User: The target is a Flavobacterium toxin: MKYRITEAAYNDLSDIYLYTFQNWSENQASKYFESIIEEIQLFSENPEKAKPMPKVGADFFYFRALSHYVFFKKNRETIEVVRILHKMMDFSQHLE

The starting antibody Fv, numbered sequentially along each chain, is VH: QVQLQESGPGLVKPSETLSLTCTVSGFISSKNFWHWVRQAPGKGLEWLGVIQNEENTKYNTPFTSRLTISVDTSKNQFSLKLSSVTAADTAVYYCARARIYGIDHWGQGTLVTVSS VL: EIVLTQSPDFQSVTPKEKVTITCRASQSVDYFLHWYQQKPDQSPKLLIKHATQLVSGIPSRFSGSGSGTDFTLTINSLEAEDAATYYCQQSRGGPSTFGQGTKLEIK

Here is the predicted structure of the unmutated complex.
């Protein structure tokens, strides 16, 4: 199964990268980014291992990647990553 | 939609400083990475450097001694200065934007010729 | 410096055929590799970001694959407007670099 990253999730990734870049290093920002991508790719192969979010919608799921939660919608042949939020955030304000 | 436009002299004498400005059609955001890329006639693309803000710049290694990239957020501009130019610096110069990686918006390019 | 070597340098192709362009990095760039199209007298245009992610608005006949050191750009059914020079670019480490380019012409 393939994955796709929405514009909203890409903005979330941009913010995470920039924060890590500014507070640690370019190398750590790249490693953190790559780690998130690797987890997305792994869950695209096994989306059934993610946790459901029925309050958001029947086809919405999430999993944890490092200090962030990745939220996705499952389609027939792809997962669509819709948001990537820090574990300390109130998700209800950021999910649509 | 972000739009970028290069401006500056099209002709520069050898040993002088090449100076270009890129005007951005929105706000210059520190969430973006602002690039300069050049292309000598008939040649491939050459990355020159990137600026996020005044404290975060990176230059291609051969240019570290003579290249300066700067940003002026009040004018929505970022700029390039390349000192001690030679004929080898004749190229089309592009300004460009990336959010993380992958340059997704390019100016139309401006030809700069270095000639006596 | 991470060197990107594209293959082939040039290819003359027939419309509707499948085209494959490769890019090899001198060391791993993970997924930090991007593909651009440049038509004569035009600015480059981003096609594929992060090795595999098709940019919004780019035709689905374009696809990217690979990671680490070996990458491929594929055009599944070539159209006449796809005649251009194609570049890969890495953004993983040190100064960013471009491949030398692959020119596609229509037979």
């Amino acid at each position: 199964m393939k994955y796709r990253i929405t514009e909203a999730a890409y903005n979330d990734l941009s913010d995470i990268y920039l924060y890590t870049f500014q507070n640690w290093s370019e190398n750590q920002a790249s490693k953190y980014f790559e780690s998130i991508i690797e987890e997305i790719q792994l869950f695209s192969e096994n989306p059934e291992k993610a946790k459901p979010m029925p309050k958001v919608g029947a086809d919405f799921f999430y999993f944890r990647a490092l200090s962030h939660y990745v939220f996705f919608k499952k389609n027939r042949e792809t997962i669509e990553v819709v948001r990537i939020l820090h574990k300390m955030m109130d998700f209800s304000q950021h999910l649509e | 939609q972000v739009q970028l436009q290069e401006s500056g002299p099209g002709l520069v004498k050898p040993s002088e400083t090449l100076s270009l400005t890129c005007t951005v059609s929105g706000f210059i955001s520190s969430k973006n990475f602002w690039h300069w890329v050049r292309q000598a006639p008939g040649k491939g693309l050459e990355w020159l450097g990137v600026i996020q803000n005044e404290e975060n710049t990176k230059y291609n290694t051969p240019f570290t001694s003579r290249l300066t990239i700067s940003v002026d957020t009040s004018k929505n501009q970022f700029s390039l200065k390349l000192s001690s130019v030679t004929a080898a610096d004749t190229a089309v110069y592009y300004c460009a934007r990336a959010r993380i990686y992958g340059i997704d918006h390019w100016g139309q390019g401006t030809l700069v010729t270095v000639s006596s | 410096e991470i060197v990107l070597t594209q293959s082939p340098d040039f290819q003359s192709v027939t419309p509707k055929e499948k085209v494959t362009i490769t890019c090899r990095a001198s060391q791993s760039v993970d997924y930090f590799l991007h593909w651009y199209q440049q038509k004569p007298d035009q600015s480059p245009k981003l096609l594929i970001k992060h090795a595999t992610q098709l940019v919004s608005g780019i035709p689905s006949r374009f696809s990217g694959s690979g990671s680490g050191t070996d990458f491929t750009l594929t055009i599944n059914s070539l159209e006449a407007e796809d005649a251009a020079t194609y570049y890969c670019q890495q953004s993983r480490g040190g100064p960013s670099t471009f491949g030398q380019g692959t020119k596609l012409e229509i037979k």

All structures and effects on binding here are computed, not measured.

What does VL D30N do?

Expert: It is predicted to bind far more tightly and becomes the working design. In CDR-L1, D30 presses against target E34, putting two negative charges together. Neutral asparagine keeps the contact, probably without the repulsion. VL Y31 loses its contact with E34, but VL R92 gains packing against target S30 and E34, and VL Q53 gains a hydrogen bond to the target's I5 backbone.

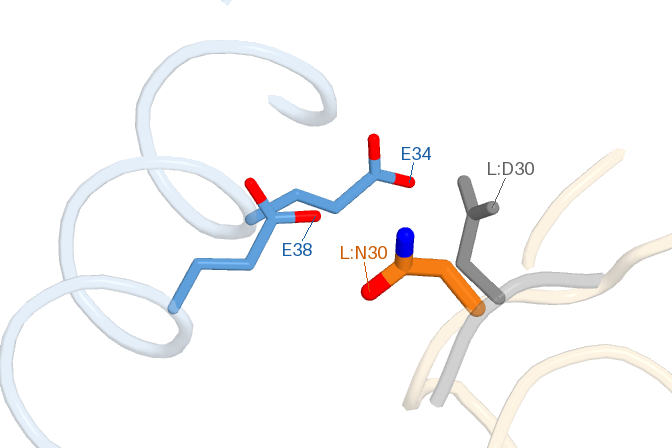
VL D30N, with the old side chain in gray, the new one in orange, and target E34 and E38 in blue. Dashes in these pictures mark polar contacts in a single prediction; a bond that most other predictions lack is treated as absent in the text.

User: What about VH K58N?

Expert: It comes out far behind in the prediction. K58, in CDR-H2, forms a salt bridge with target E26, which a short, neutral asparagine cannot supply. That may explain the loss, though the variant has no reliable modelled structure.

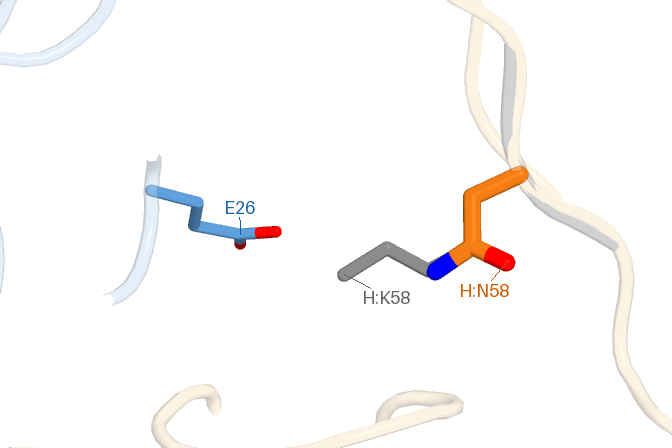
VH K58N superimposed on the earlier pose, with target E26.

User: And VH K58R?

Expert: It is a much poorer predicted binder, despite keeping the charge. The antibody shifts on the target, and arginine only grazes target E7 and Y10 instead of pairing with E26. VL N30, Y31 and F32 also lose packing against target E34, I37 and S30, respectively.

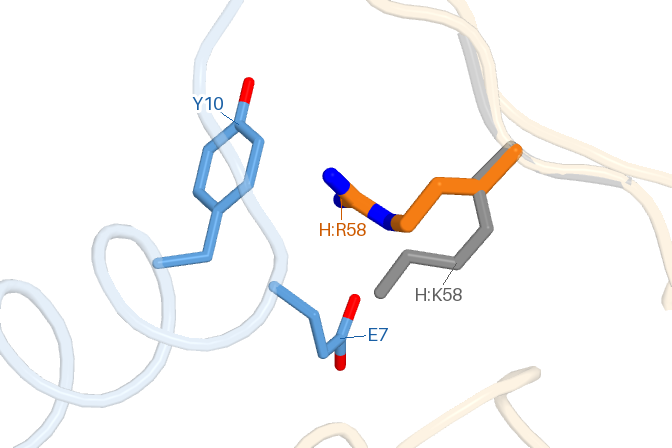
VH K58R with target E7 and Y10, the old binder superimposed on the new pose.

User: How does VH F33Y fare?

Expert: It is predicted to bind far more weakly. F33, in CDR-H1, rests against target L18. An added hydroxyl may be unwelcome at this hydrophobic contact, but the variant's placement is too uncertain to tell.

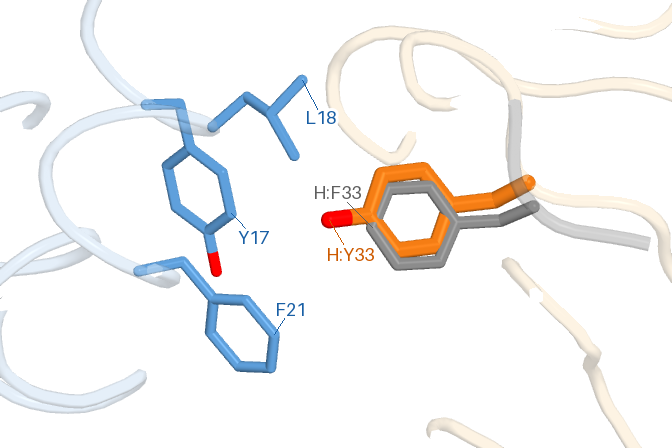
VH F33Y with target Y17, L18 and F21.

User: What happens with VL N30G?

Expert: It comes out ahead in the prediction, so the working design now carries G30. Asparagine lies against target E34, whereas glycine hardly reaches it, and VL F32 gains contact with target Y17. Removing the side chain may help the loop settle.

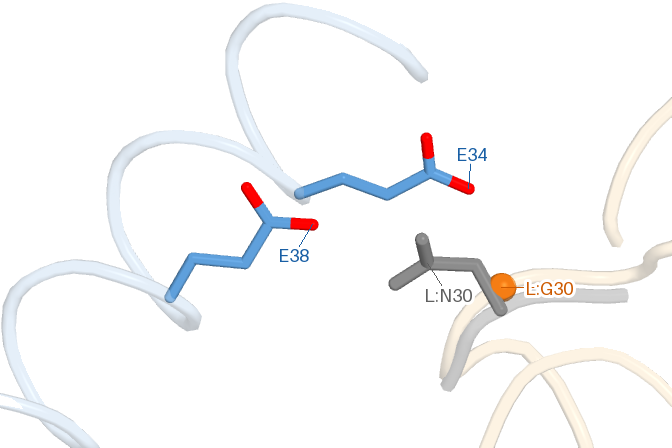
VL N30G with target E34 and E38.

User: What about VH I100D?

Expert: The prediction puts it far behind. I100, in CDR-H3, nestles among target L13, S14, Y17 and F33, while aspartate only brushes Y10 and S14. VL Q53 also loses its hydrogen bond to the target's Y3 backbone. This largely hydrophobic patch probably cannot compensate for burying a charge.

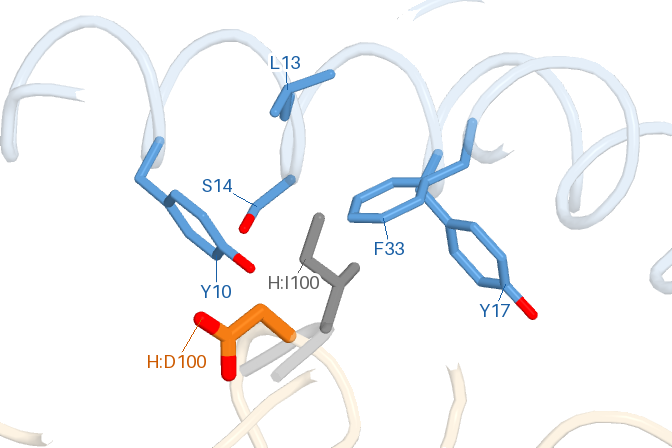
VH I100D with target Y10, L13, S14, Y17 and F33.

User: How does VH K58R do now that VL G30 is in place?

Expert: It is again predicted to bind much more weakly. This time arginine keeps the salt bridge to target E26 and adds packing against F21, so the contacts do not explain the loss.

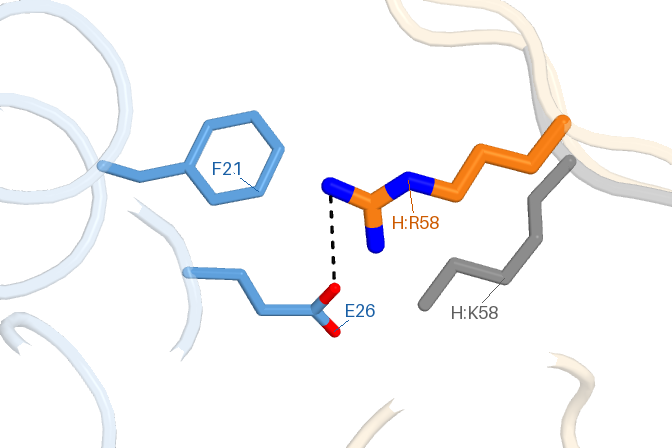
VH K58R with target F21 and E26.

User: And VL G30H?

Expert: This variant is a far poorer predicted binder. Glycine makes only glancing contact with target E34, and a histidine ring may crowd that spot, although no dependable pose emerges to show it.

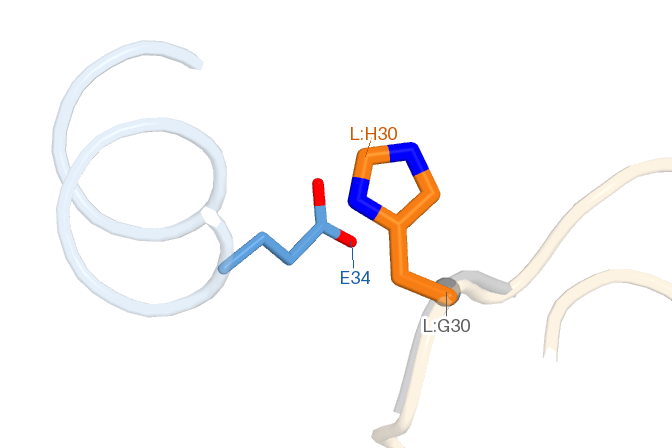
VL G30H superimposed on the earlier pose, with target E34.

User: What does VL K49I do?

Expert: It comes out behind in the prediction. Both side chains lean on target Y10 from this framework position, which leaves the preference for lysine unexplained.

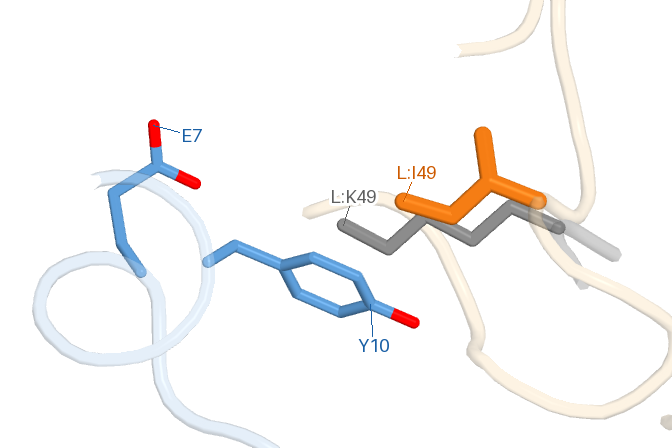
VL K49I with target E7 and Y10.

User: How about VL R92N?

Expert: It is predicted to bind more weakly. From CDR-L3, R92 forms a salt bridge with target E34, a hydrogen bond with N27 and a backbone hydrogen bond with S30, while packing against S30 and E34. Asparagine holds no lasting contact, presumably lacking the reach and charge. VH R99 gains contact with target Y10, but VL F32 loses target Y17.

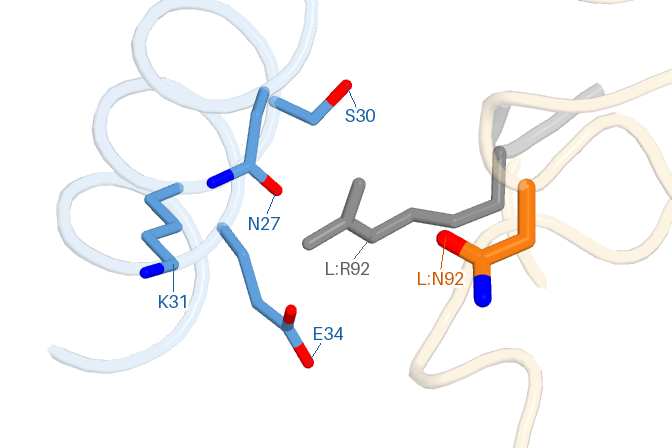
VL R92N with target N27, S30, K31 and E34.

User: What happens with VH K31Y?

Expert: It falls far behind in the prediction. In CDR-H1, K31 pairs its charge with target D15 and lies against L18. Tyrosine cannot form that salt bridge, a plausible cause, though its own contacts cannot be modelled with confidence.

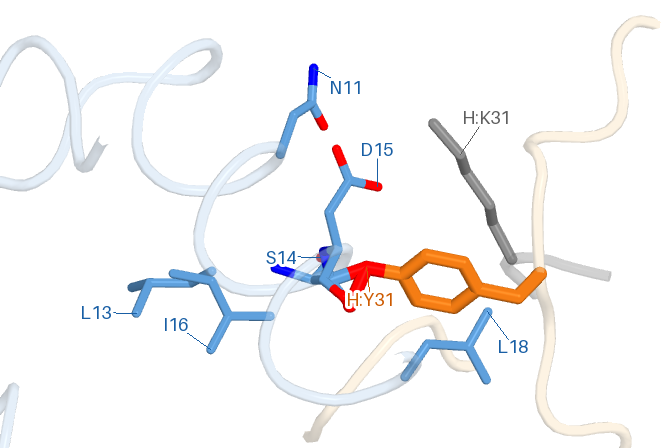
VH K31Y with nearby target residues, including D15 and L18.

User: And VL Q53F?

Expert: It is a much poorer predicted binder. Q53, in CDR-L2, hydrogen-bonds to the backbone of target strand residues Y3 and I5 and rests against Y3. Phenylalanine has no side-chain group to make those bonds, which may be why the variant finds no convincing pose.

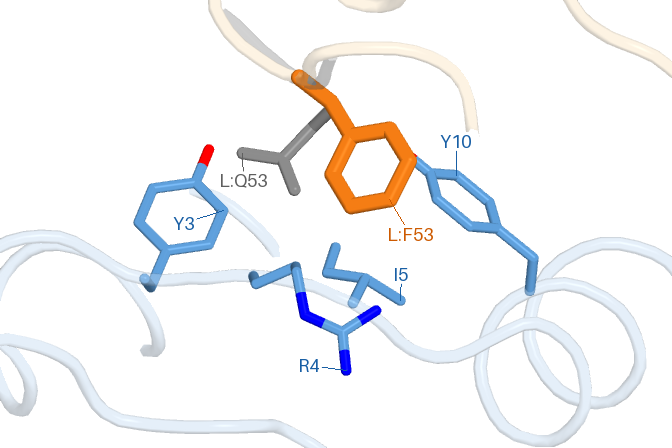
VL Q53F superimposed on the earlier pose, with target Y3, R4, I5 and Y10.

User: How does VL Y31I fare?

Expert: Predicted binding is weaker. The CDR-L1 tyrosine covers target I37 and E38, whereas isoleucine contacts target F33 and I37, and VL F32 loses target Y17. A broad ring may span this helix surface better than a branched side chain.

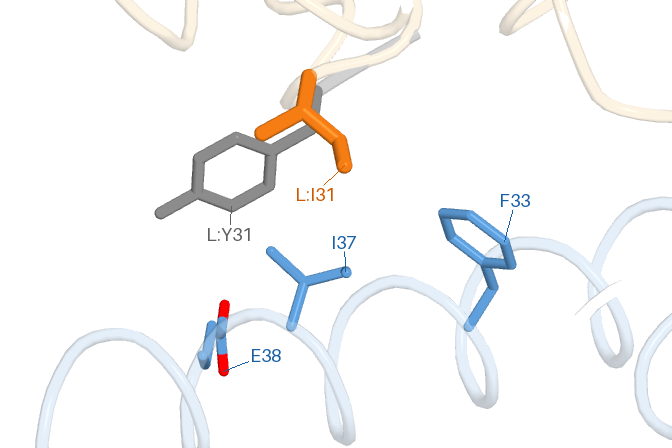
VL Y31I with target F33, I37 and E38.

User: What about VL Q53Y?

Expert: It comes out far behind in the prediction, with no trustworthy pose. Despite its hydroxyl, tyrosine seems no more able than phenylalanine to replace the glutamine amide, which can both donate and accept hydrogen bonds along the target's backbone at Y3 and I5.

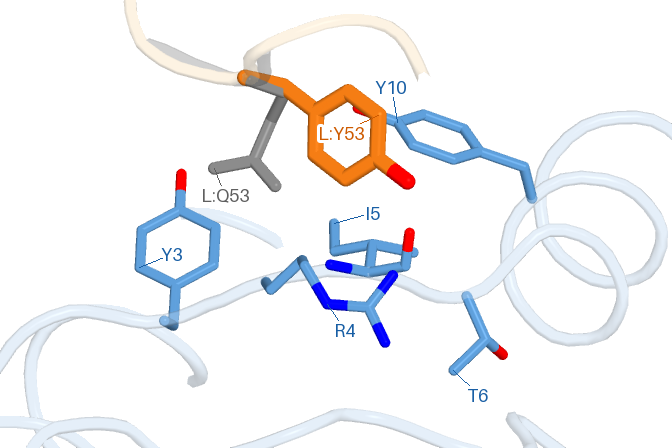
VL Q53Y superimposed on the earlier pose, with target Y3 to T6 and Y10.

User: What does VH Y101G do?

Expert: It is a better predicted binder, and the change joins VL G30 in the working design. This CDR-H3 tyrosine hydrogen-bonds to target Y17 and S30 in the starting design, but by this stage only lies against Y10. Glycine makes no stable contact itself, yet VH F33 gains packing against target Y17 and F21, and VH R99 against target Y10. Removing the ring may let these residues sit closer.

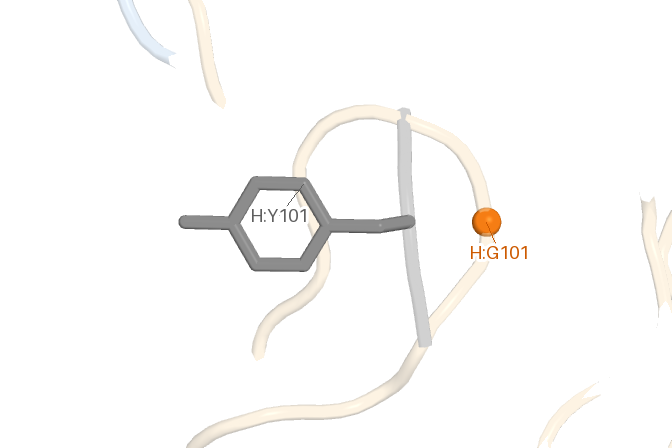
VH Y101G, the old binder superimposed on the new pose, with no target residue near enough to draw.

User: And VL F32L?

Expert: It comes out about level in the prediction, so F32 stays. The CDR-L1 ring touches target Y17, S30, F33 and E34, while leucine keeps only S30 and F33. Hydrogen bonds from VL H50 to target Y10 and from VL Q53 to the target's I5 backbone disappear, perhaps offset by a new one from VH Q52 to target Q22.

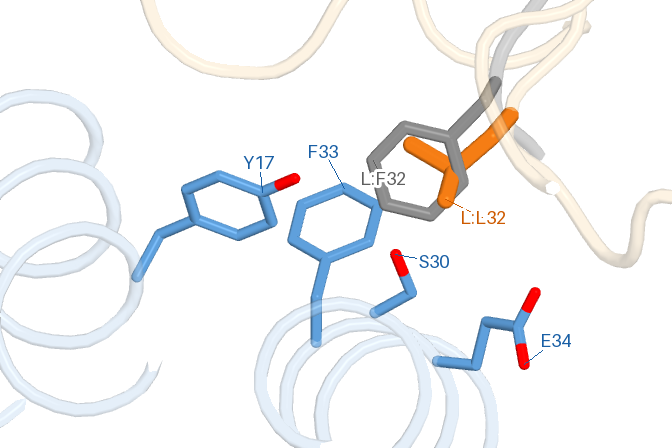
VL F32L with target Y17, S30, F33 and E34.

User: How about VL Y31F?

Expert: Predicted binding is about the same, and the working design keeps Y31. Phenylalanine preserves the packing against target I37 and E38 but drops the hydrogen bond to E38, suggesting that the ring matters more than the hydroxyl.

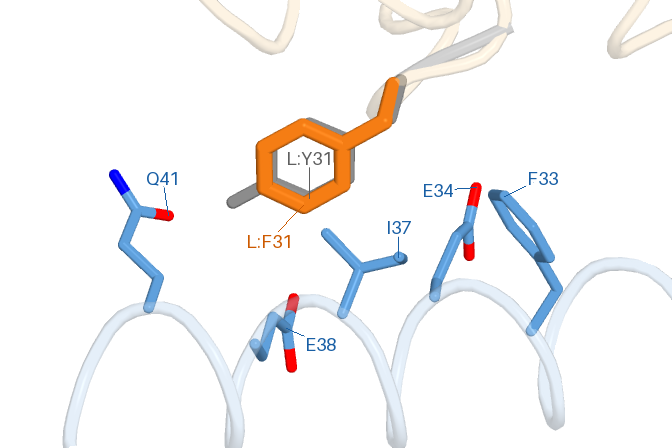
VL Y31F with nearby target residues, including I37 and E38.

User: Which design is best overall?

Expert: The variant carrying VL D30G/VH Y101G, which is predicted to bind far more tightly than the start: VH: QVQLQESGPGLVKPSETLSLTCTVSGFISSKNFWHWVRQAPGKGLEWLGVIQNEENTKYNTPFTSRLTISVDTSKNQFSLKLSSVTAADTAVYYCARARIGGIDHWGQGTLVTVSS VL: EIVLTQSPDFQSVTPKEKVTITCRASQSVGYFLHWYQQKPDQSPKLLIKHATQLVSGIPSRFSGSGSGTDFTLTINSLEAEDAATYYCQQSRGGPSTFGQGTKLEIK

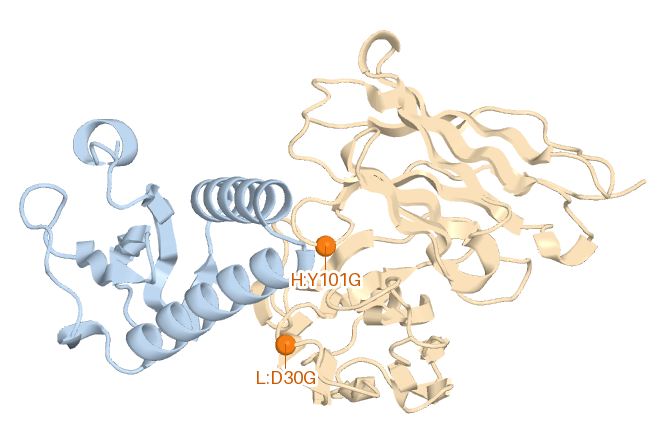
The final complex, with the target in pale blue, the binder in pale orange, and the changes VL D30G/VH Y101G marked by orange spheres.

User: What does this target want from a binder?

Expert: The predictions favor hydrophobic packing supported by positive charges that meet the target's acidic residues. VH I100 fills the patch formed by target Y10, L13, Y17 and F33, aided by VL F32 and H50, while VH F33 covers target Y17, L18 and F21. VH K31, K58 and R99 and VL R92 pair with target D15, E26, E7 and E34, respectively. Charge alone is not enough, since arginine fares poorly at VH 58.

They also favor glutamine at VL 53 for the target's strand backbone, lysine at VL 49, an aromatic ring at VL 31, and glycine at VL 30 and VH 101, while VL 32 tolerates leucine. They disfavor an acidic or bulky residue at VL 30, a negative charge at VH 100, an added hydroxyl at VH 33, aromatic rings at VL 53, and neutral replacements for VH K31, VH K58 or VL R92.